Client: How does a nanobody grip a site where exposed strand backbone and hydrophobic side chains lie among charged residues? My target is the N-terminal MTTase domain of RimO, the ribosomal protein uS12 methylthiotransferase, from Thermoanaerobacter sp.

The target sequence is: KNVGIISLGCHKNTIDSEKMLAILKEKGYNIVNDENKADILIINTCGFIEDAKRESIECIIEMGKLKKHRLKYLIATGCLSERYNKELLKELPELDAVIGTGDFHKIAEVIEKIEK

The starting nanobody is: EVQLVESGGGLVQAGGSLRLFCAASGFTVSSYSVAWLRQAPGKRREWVADITSGGSTDYADSVKDRFTISRDNAKNTVSLQMNSLKPEDTAIYFCARTLFFYYDKSGNRISEYDYWGQGTQVTVSS

Structure prediction before any mutation:
Amino acid sequence: KNVGIISLGCHKNTIDSEKMLAILKEKGYNIVNDENKADILIINTCGFIEDAKRESIECIIEMGKLKKHRLKYLIATGCLSERYNKELLKELPELDAVIGTGDFHKIAEVIEKIEK
Amino acid sequence: EVQLVESGGGLVQAGGSLRLFCAASGFTVSSYSVAWLRQAPGKRREWVADITSGGSTDYADSVKDRFTISRDNAKNTVSLQMNSLKPEDTAIYFCARTLFFYYDKSGNRISEYDYWGQGTQVTVSS
């Protein structure tokens, strides 16, 4: 399966996204840079400031349009997801899951569970 | 070595209050999500409350508005204030370092933990 990650907002999210990509590649996922080619898309959100919160929500909505085509699962993680978890799922039906927090060591296992 | 040690459990009358403490070593509590879980006799272990690295808190519906999770970064502890206790709150309470959690589309909380404390018994008498 093709997995993409979009990192928003801050340097911590970029570092966390790189860790997630490395883990996913090690577990045999095909990493793609083009969201149009992704079967699974992770949006690593930021909500530290209001502009980053708006950007994260807009990204989720825009990427949700890809579910009309190839994209099967849209997943949010990062600090906006950590802060607003259930509310984000309620307000943004485009999302299939919201990862509230974590050491991303288990990201592949989380994706596997979400697909089932 | 990562360790979590719970304390503060005991016997309390229904309607009473109790405060549990989780002393962490081998990691900084502000860098991880830390959770409280409980296991009642004959039941599976259930999630009770969580505090994330960013300080956000969430609670199981059964304890919401009665329990408060908090963190003391200077003491490297997480605590659970339990008010308005009911006999059904009787359980062994565990502190755990949250590896990850997520909410699925239906709103179910799915979580995994990598380190656990030994547990502390809370008994609420009627």

Consultant: It has to cover nonpolar surface while giving buried polar groups partners. Here the binder's CDR3 makes backbone hydrogen bonds to target Asp96, Val98 and Gly100, while CDR2 meets target Glu82. Numbering is sequential along each chain, with no antibody scheme. All structures and binding changes here are computed, not measured.

Client: Binder Phe101 lies against target Gly100 and Thr101, and binder Tyr103 against target Asn85 and Lys86. Judge the F101I, Y103L variant: does binding drop?

Consultant: Yes, predicted binding drops. No reliable pose emerges, but the smaller aliphatic side chains may cover this surface less well than the rings.

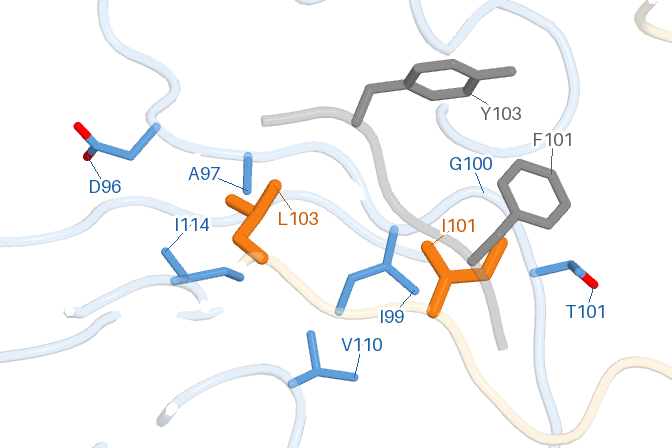
F101I and Y103L are overlaid on the parent pose near target Ile99, Gly100 and Thr101, with old side chains gray, new ones orange and target residues blue. Here and below, any dashes link polar atoms that lie close in one sampled model; a bond that most other predictions lack is treated as absent in the text.

Client: Binder Gly54 grazes target Glu82, and binder Phe100 rests on target Lys106 and Val110. Would G54S with F100Y make a stronger or weaker binder?

Consultant: Neither; the prediction is comparable, so the parent sequence stays. Ser54 hydrogen-bonds to Glu82 and Tyr100 also reaches target Lys113, without a clear net benefit.

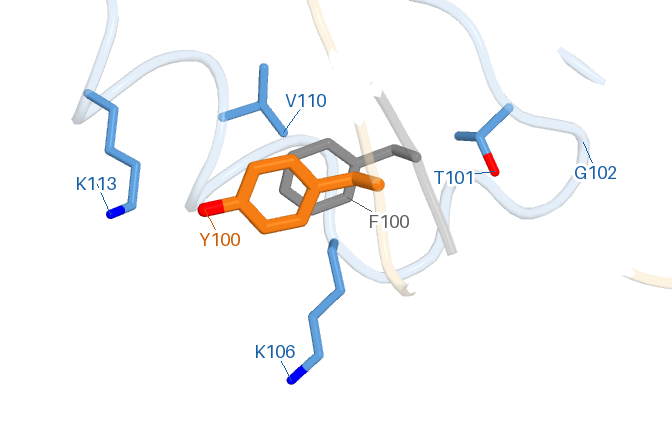
F100Y is shown beside target Lys106, Val110 and Lys113.

Client: I need a binder at least as good as the parent sequence. Does F100Y with F101P clear that bar, given that binder Phe101 pairs its backbone with target Gly100?

Consultant: No, it is predicted to fall far short, with no dependable pose. Proline lacks an amide hydrogen and restricts the backbone, which could disrupt that pairing.

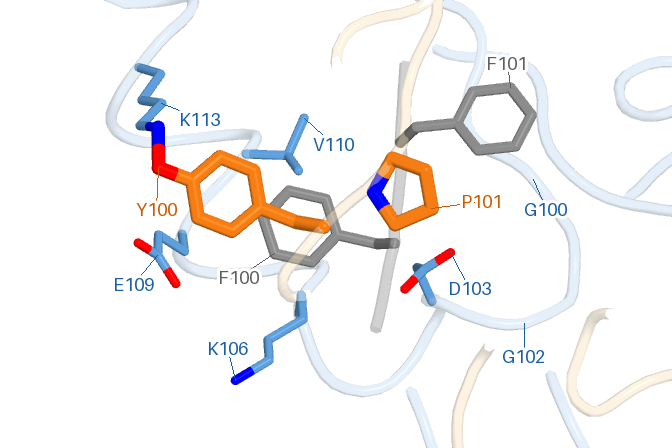
F100Y and F101P appear with target Gly100, Lys106 and Val110.

Client: Binder Lys105 forms a salt bridge with target Asp96, but also sits near positively charged target Lys67. Does K105M, with F101L beside target Gly100, improve complementarity?

Consultant: No, modelled binding worsens sharply, and the placement is uncertain. Losing both the salt bridge and a ring probably outweighs any relief from repulsion.

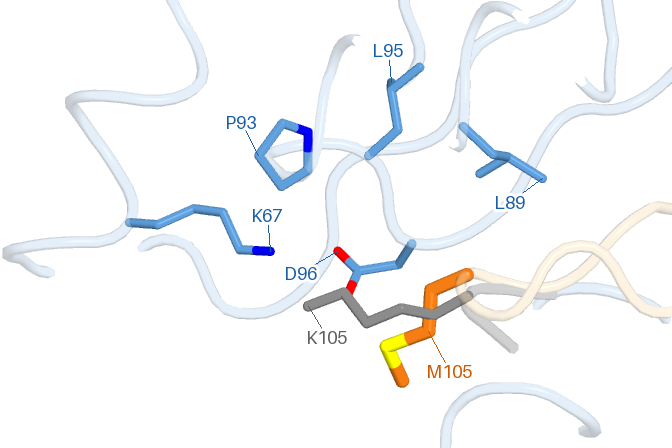
K105M is shown near target Lys67, Pro93 and Asp96.

Client: Binder Ser53 brushes target Glu82, and binder Leu99 leans on target Lys106. Judge S53N with L99Y: does binding drop?

Consultant: Yes, it drops in the prediction. Both replacements add bulk and might crowd the interface, but there is no trustworthy pose to confirm that.

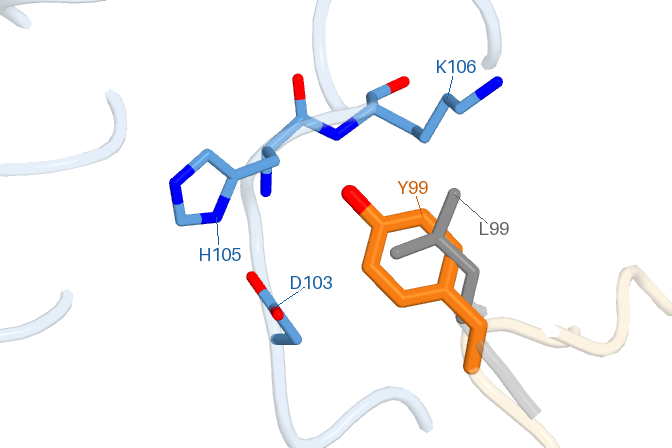
L99Y appears beside target Asp103, His105 and Lys106.

Client: In CDR3, Tyr102 sits among target Ile99, Val110, Lys113 and Ile114, while Ser106 has no lasting contact. Would you call Y102F with S106K stronger or weaker?

Consultant: Stronger, as computed, and this becomes the parent sequence. Phe102 keeps the same neighbours, and the binder's new Lys106 finds no steady partner. Removing a hydroxyl from a largely hydrophobic patch may make burial cheaper, though neither replacement is tested alone.

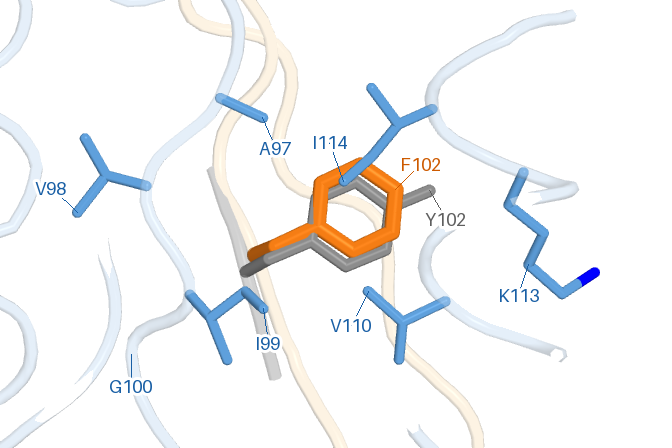
Y102F is shown among target Ile99, Val110, Lys113 and Ile114.

Client: Tyr32 in CDR1 has no stable target contact, while Asp58 in CDR2 now forms a salt bridge with target Lys86. Does Y32F with D58Q at least match the parent sequence?

Consultant: Yes, it is predicted to surpass it, and both replacements carry forward. Phe32 still makes no lasting contact, and Gln58 only skims target Glu82 and Asn85. These contacts do not explain the gain.

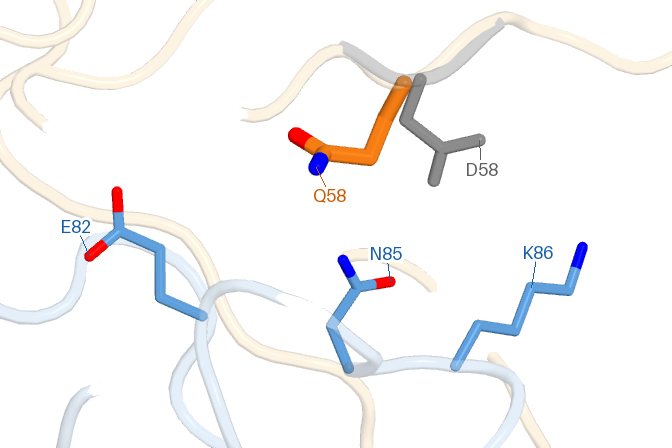
D58Q appears with target Glu82, Asn85 and Lys86.

Client: Binder Phe100 now touches target Lys106, Val110 and Lys113, and binder Glu112 forms a salt bridge with that Lys113. Does F100W with E112D improve complementarity?

Consultant: No, expected binding is about unchanged, so neither is kept. Trp100 adds a hydrogen bond to target Glu109, and CDR3 gains backbone bonds to target Asp103 and Thr101. However, the shorter Asp112 loses the salt bridge and lies near negative Glu109, so gains and losses may cancel.

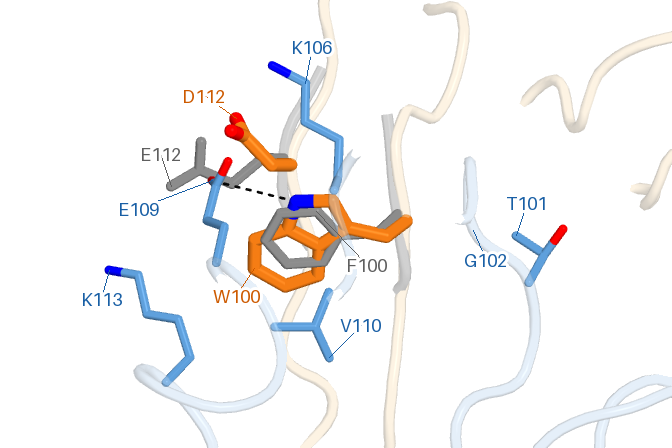
F100W and E112D are shown with target Lys106, Glu109, Val110 and Lys113.

Client: Binder Phe100 covers that same patch, and binder Tyr103 meets target Asn85 and Lys86. Judge F100D with Y103Q: does binding fall?

Consultant: Yes, predicted binding falls steeply, leaving no credible pose. Aspartate might seem suited to the nearby lysines, but these polar side chains probably cannot replace the packing of two rings.

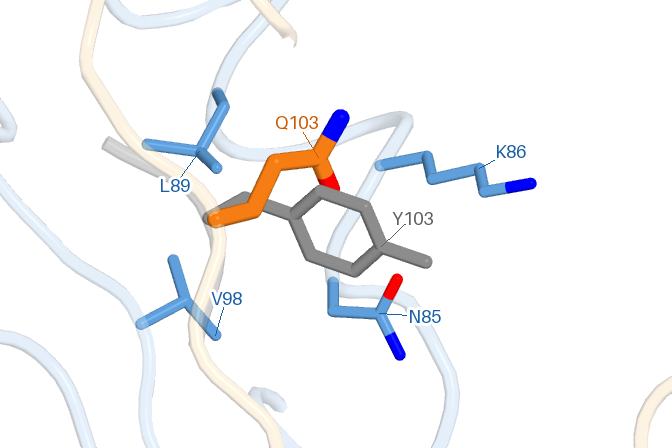
Y103Q appears near target Asn85, Lys86, Leu89 and Val98.

Client: In CDR3, Asp104 lightly touches target Leu89, Asp96 and Ala97, and Ile110 just reaches target Lys113. Would D104K with I110W be stronger or weaker?

Consultant: Much weaker in the model, with no settled pose. Such light contacts do not explain the loss; perhaps the charge reversal or added bulk disturbs the loop's shape.

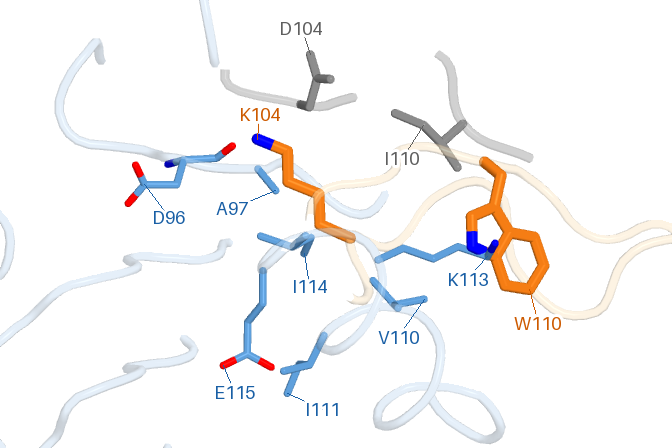
D104K and I110W are overlaid on the parent pose near target Asp96, Ala97 and Lys113.

Client: Ser56 in CDR2 rests against target Glu82, and binder Phe100 against target Lys106, Val110 and Lys113. Is S56W with F100Y at least as good as the parent sequence?

Consultant: Yes, it is predicted to be better, and it becomes the parent sequence. Trp56 spans target Glu82 and Arg83, while Tyr100 hydrogen-bonds to target Glu109 and Lys113. Binder Phe101 gains contact with target Asn85, though binder Glu112 loses its packing against Lys113. Since F100Y brings no gain alongside G54S, the broad indole may be what helps, but the backgrounds differ.

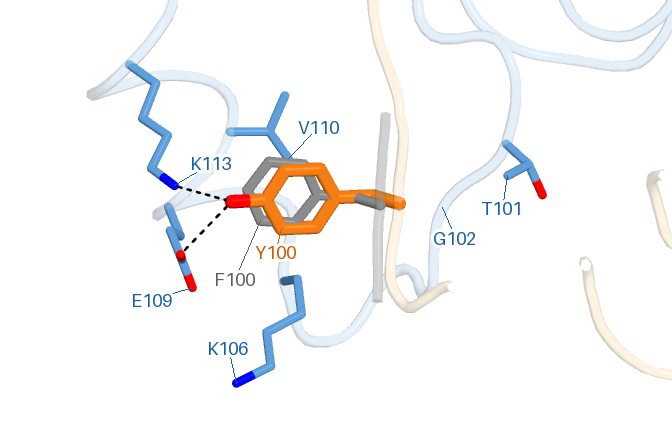
F100Y is shown with target Lys106, Glu109, Val110 and Lys113.

Client: Binder Phe101 now contacts target Asn85, Gly100 and Thr101, while binder Tyr103 still pairs its backbone with target Val98. Does F101L with Y103Q improve the fit?

Consultant: No, computed binding worsens greatly, and no convincing pose remains. Both new residues could still form backbone bonds, which suggests that the rings supply packing or help hold the strand in place.

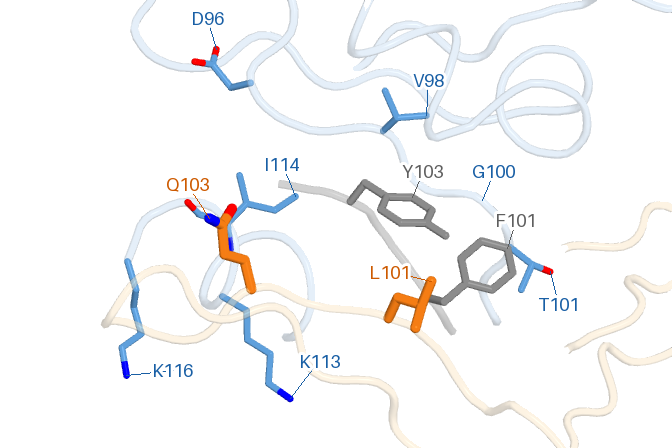
F101L and Y103Q are overlaid on the parent pose near target Val98, Gly100 and Thr101.

Client: Binder Ser53 grazes target Glu82, and the ring of binder Tyr103 covers target Asn85 and Lys86. Judge S53N with Y103G: does binding drop?

Consultant: Yes, the predicted drop is large, and the pose is unresolved. Glycine removes the side chain and loosens the backbone, a plausible cause, although S53N may contribute.

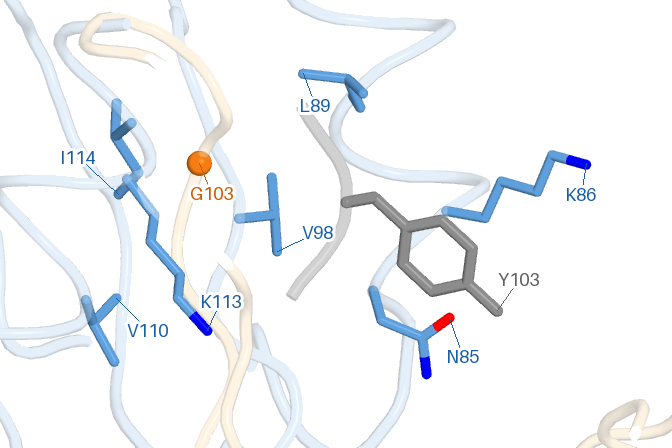
Y103G is overlaid on the parent pose beside target Asn85, Lys86 and Val98.

Client: Binder Gly55 skims target Glu82, and binder Trp56 lies across target Glu82 and Arg83. Would G55D with W56S be stronger or weaker?

Consultant: Weaker, by prediction. Asp55 hardly engages Glu82, while Ser56 bonds to that residue's backbone but gives up Arg83. Binder Tyr100 also loses target Glu109, and binder Phe101 loses target Asn85. The new hydrogen bond apparently cannot make up for these losses.

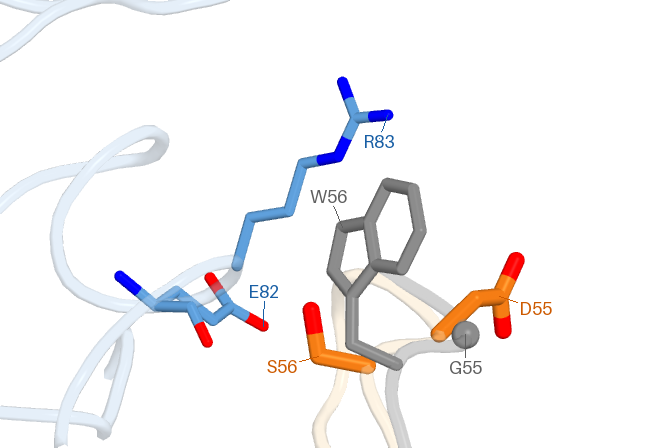
G55D and W56S appear beside target Glu82 and Arg83.

Client: The backbone of binder Gly54 now hydrogen-bonds to target Glu82, which binder Trp56 also covers. Does G54D with W56S measure up to the parent sequence?

Consultant: No, modelled binding falls short. Asp54 puts negative charge beside Glu82, and Ser56 only brushes Glu82 and Arg83. Binder Tyr100 gains packing against target Lys113 but again loses its bond to target Glu109. Repulsion and the missing indole may both matter.

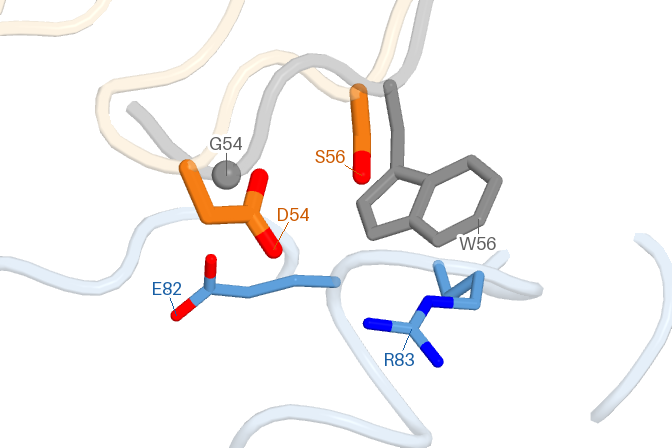
G54D and W56S are shown with target Glu82 and Arg83.

Client: Binder Phe102 nestles among target Ile99, Val110, Lys113 and Ile114, while binder Tyr103 faces target Asn85 and Lys86. Does F102I with Y103S improve complementarity?

Consultant: No, predicted binding is far worse, with no reliable placement. The smaller side chains probably leave both patches poorly covered, though their effects cannot be separated.

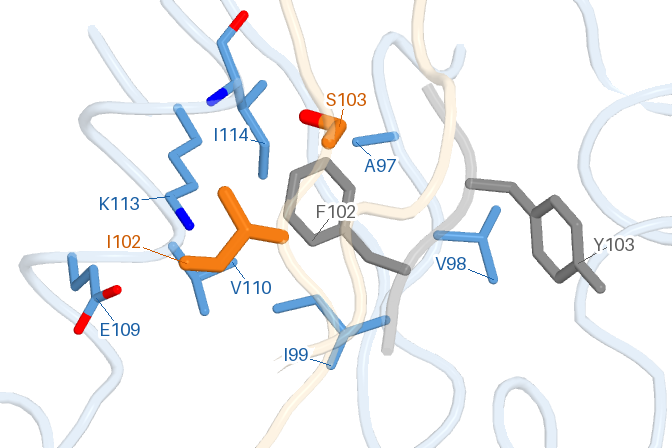
F102I and Y103S are overlaid on the parent pose near target Val98, Ile99, Val110 and Ile114.

Client: Which design comes out best overall?

Consultant: The one carrying Y32F, S56W, D58Q, F100Y, Y102F and S106K. It is predicted to bind far better than the start, and its interface is modelled with confidence.

Its sequence is: EVQLVESGGGLVQAGGSLRLFCAASGFTVSSFSVAWLRQAPGKRREWVADITSGGWTQYADSVKDRFTISRDNAKNTVSLQMNSLKPEDTAIYFCARTLYFFYDKKGNRISEYDYWGQGTQVTVSS

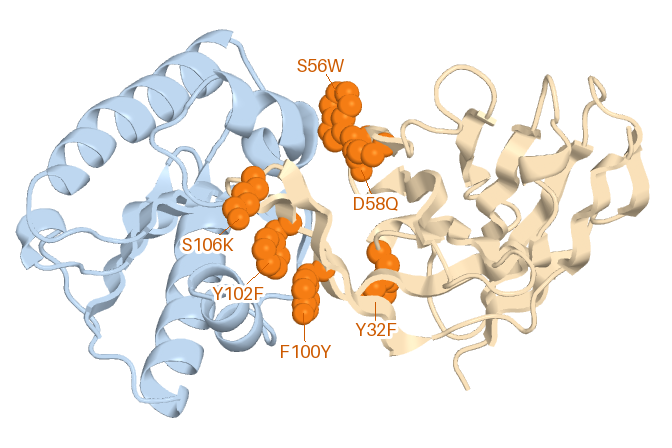
The final complex shows the target in pale blue and the binder in pale orange, with side chains that differ from the start as orange spheres.

Client: What does this target want from a binder?

Consultant: The predictions favor a CDR3 that pairs its backbone with target Asp96, Val98, Gly100, Thr101 and Asp103, and carries aromatic side chains at binder positions 100 to 103. Tyrosine suits 100, where it reaches target Glu109 and Lys113, although phenylalanine and tryptophan appear tolerated. Phenylalanine suits 102, against target Ile99, Val110 and Ile114. Binder Phe101 and Tyr103 are worth keeping, since every variant replacing either fares worse.

Around that core, the favored design has binder Trp56 across target Glu82 and Arg83, binder Thr52 and Gly54 bonded to Glu82, and salt bridges from binder Lys105 to target Asp96 and from binder Glu112 to target Lys113.

Because the replacements come in pairs, the role of each remains an inference. With that limit, the predictions favor avoiding acidic residues at binder 54 and 55 near target Glu82, charge reversal at binder 104 combined with bulk at 110, and proline, glycine or other nonaromatic residues in place of the central CDR3 rings.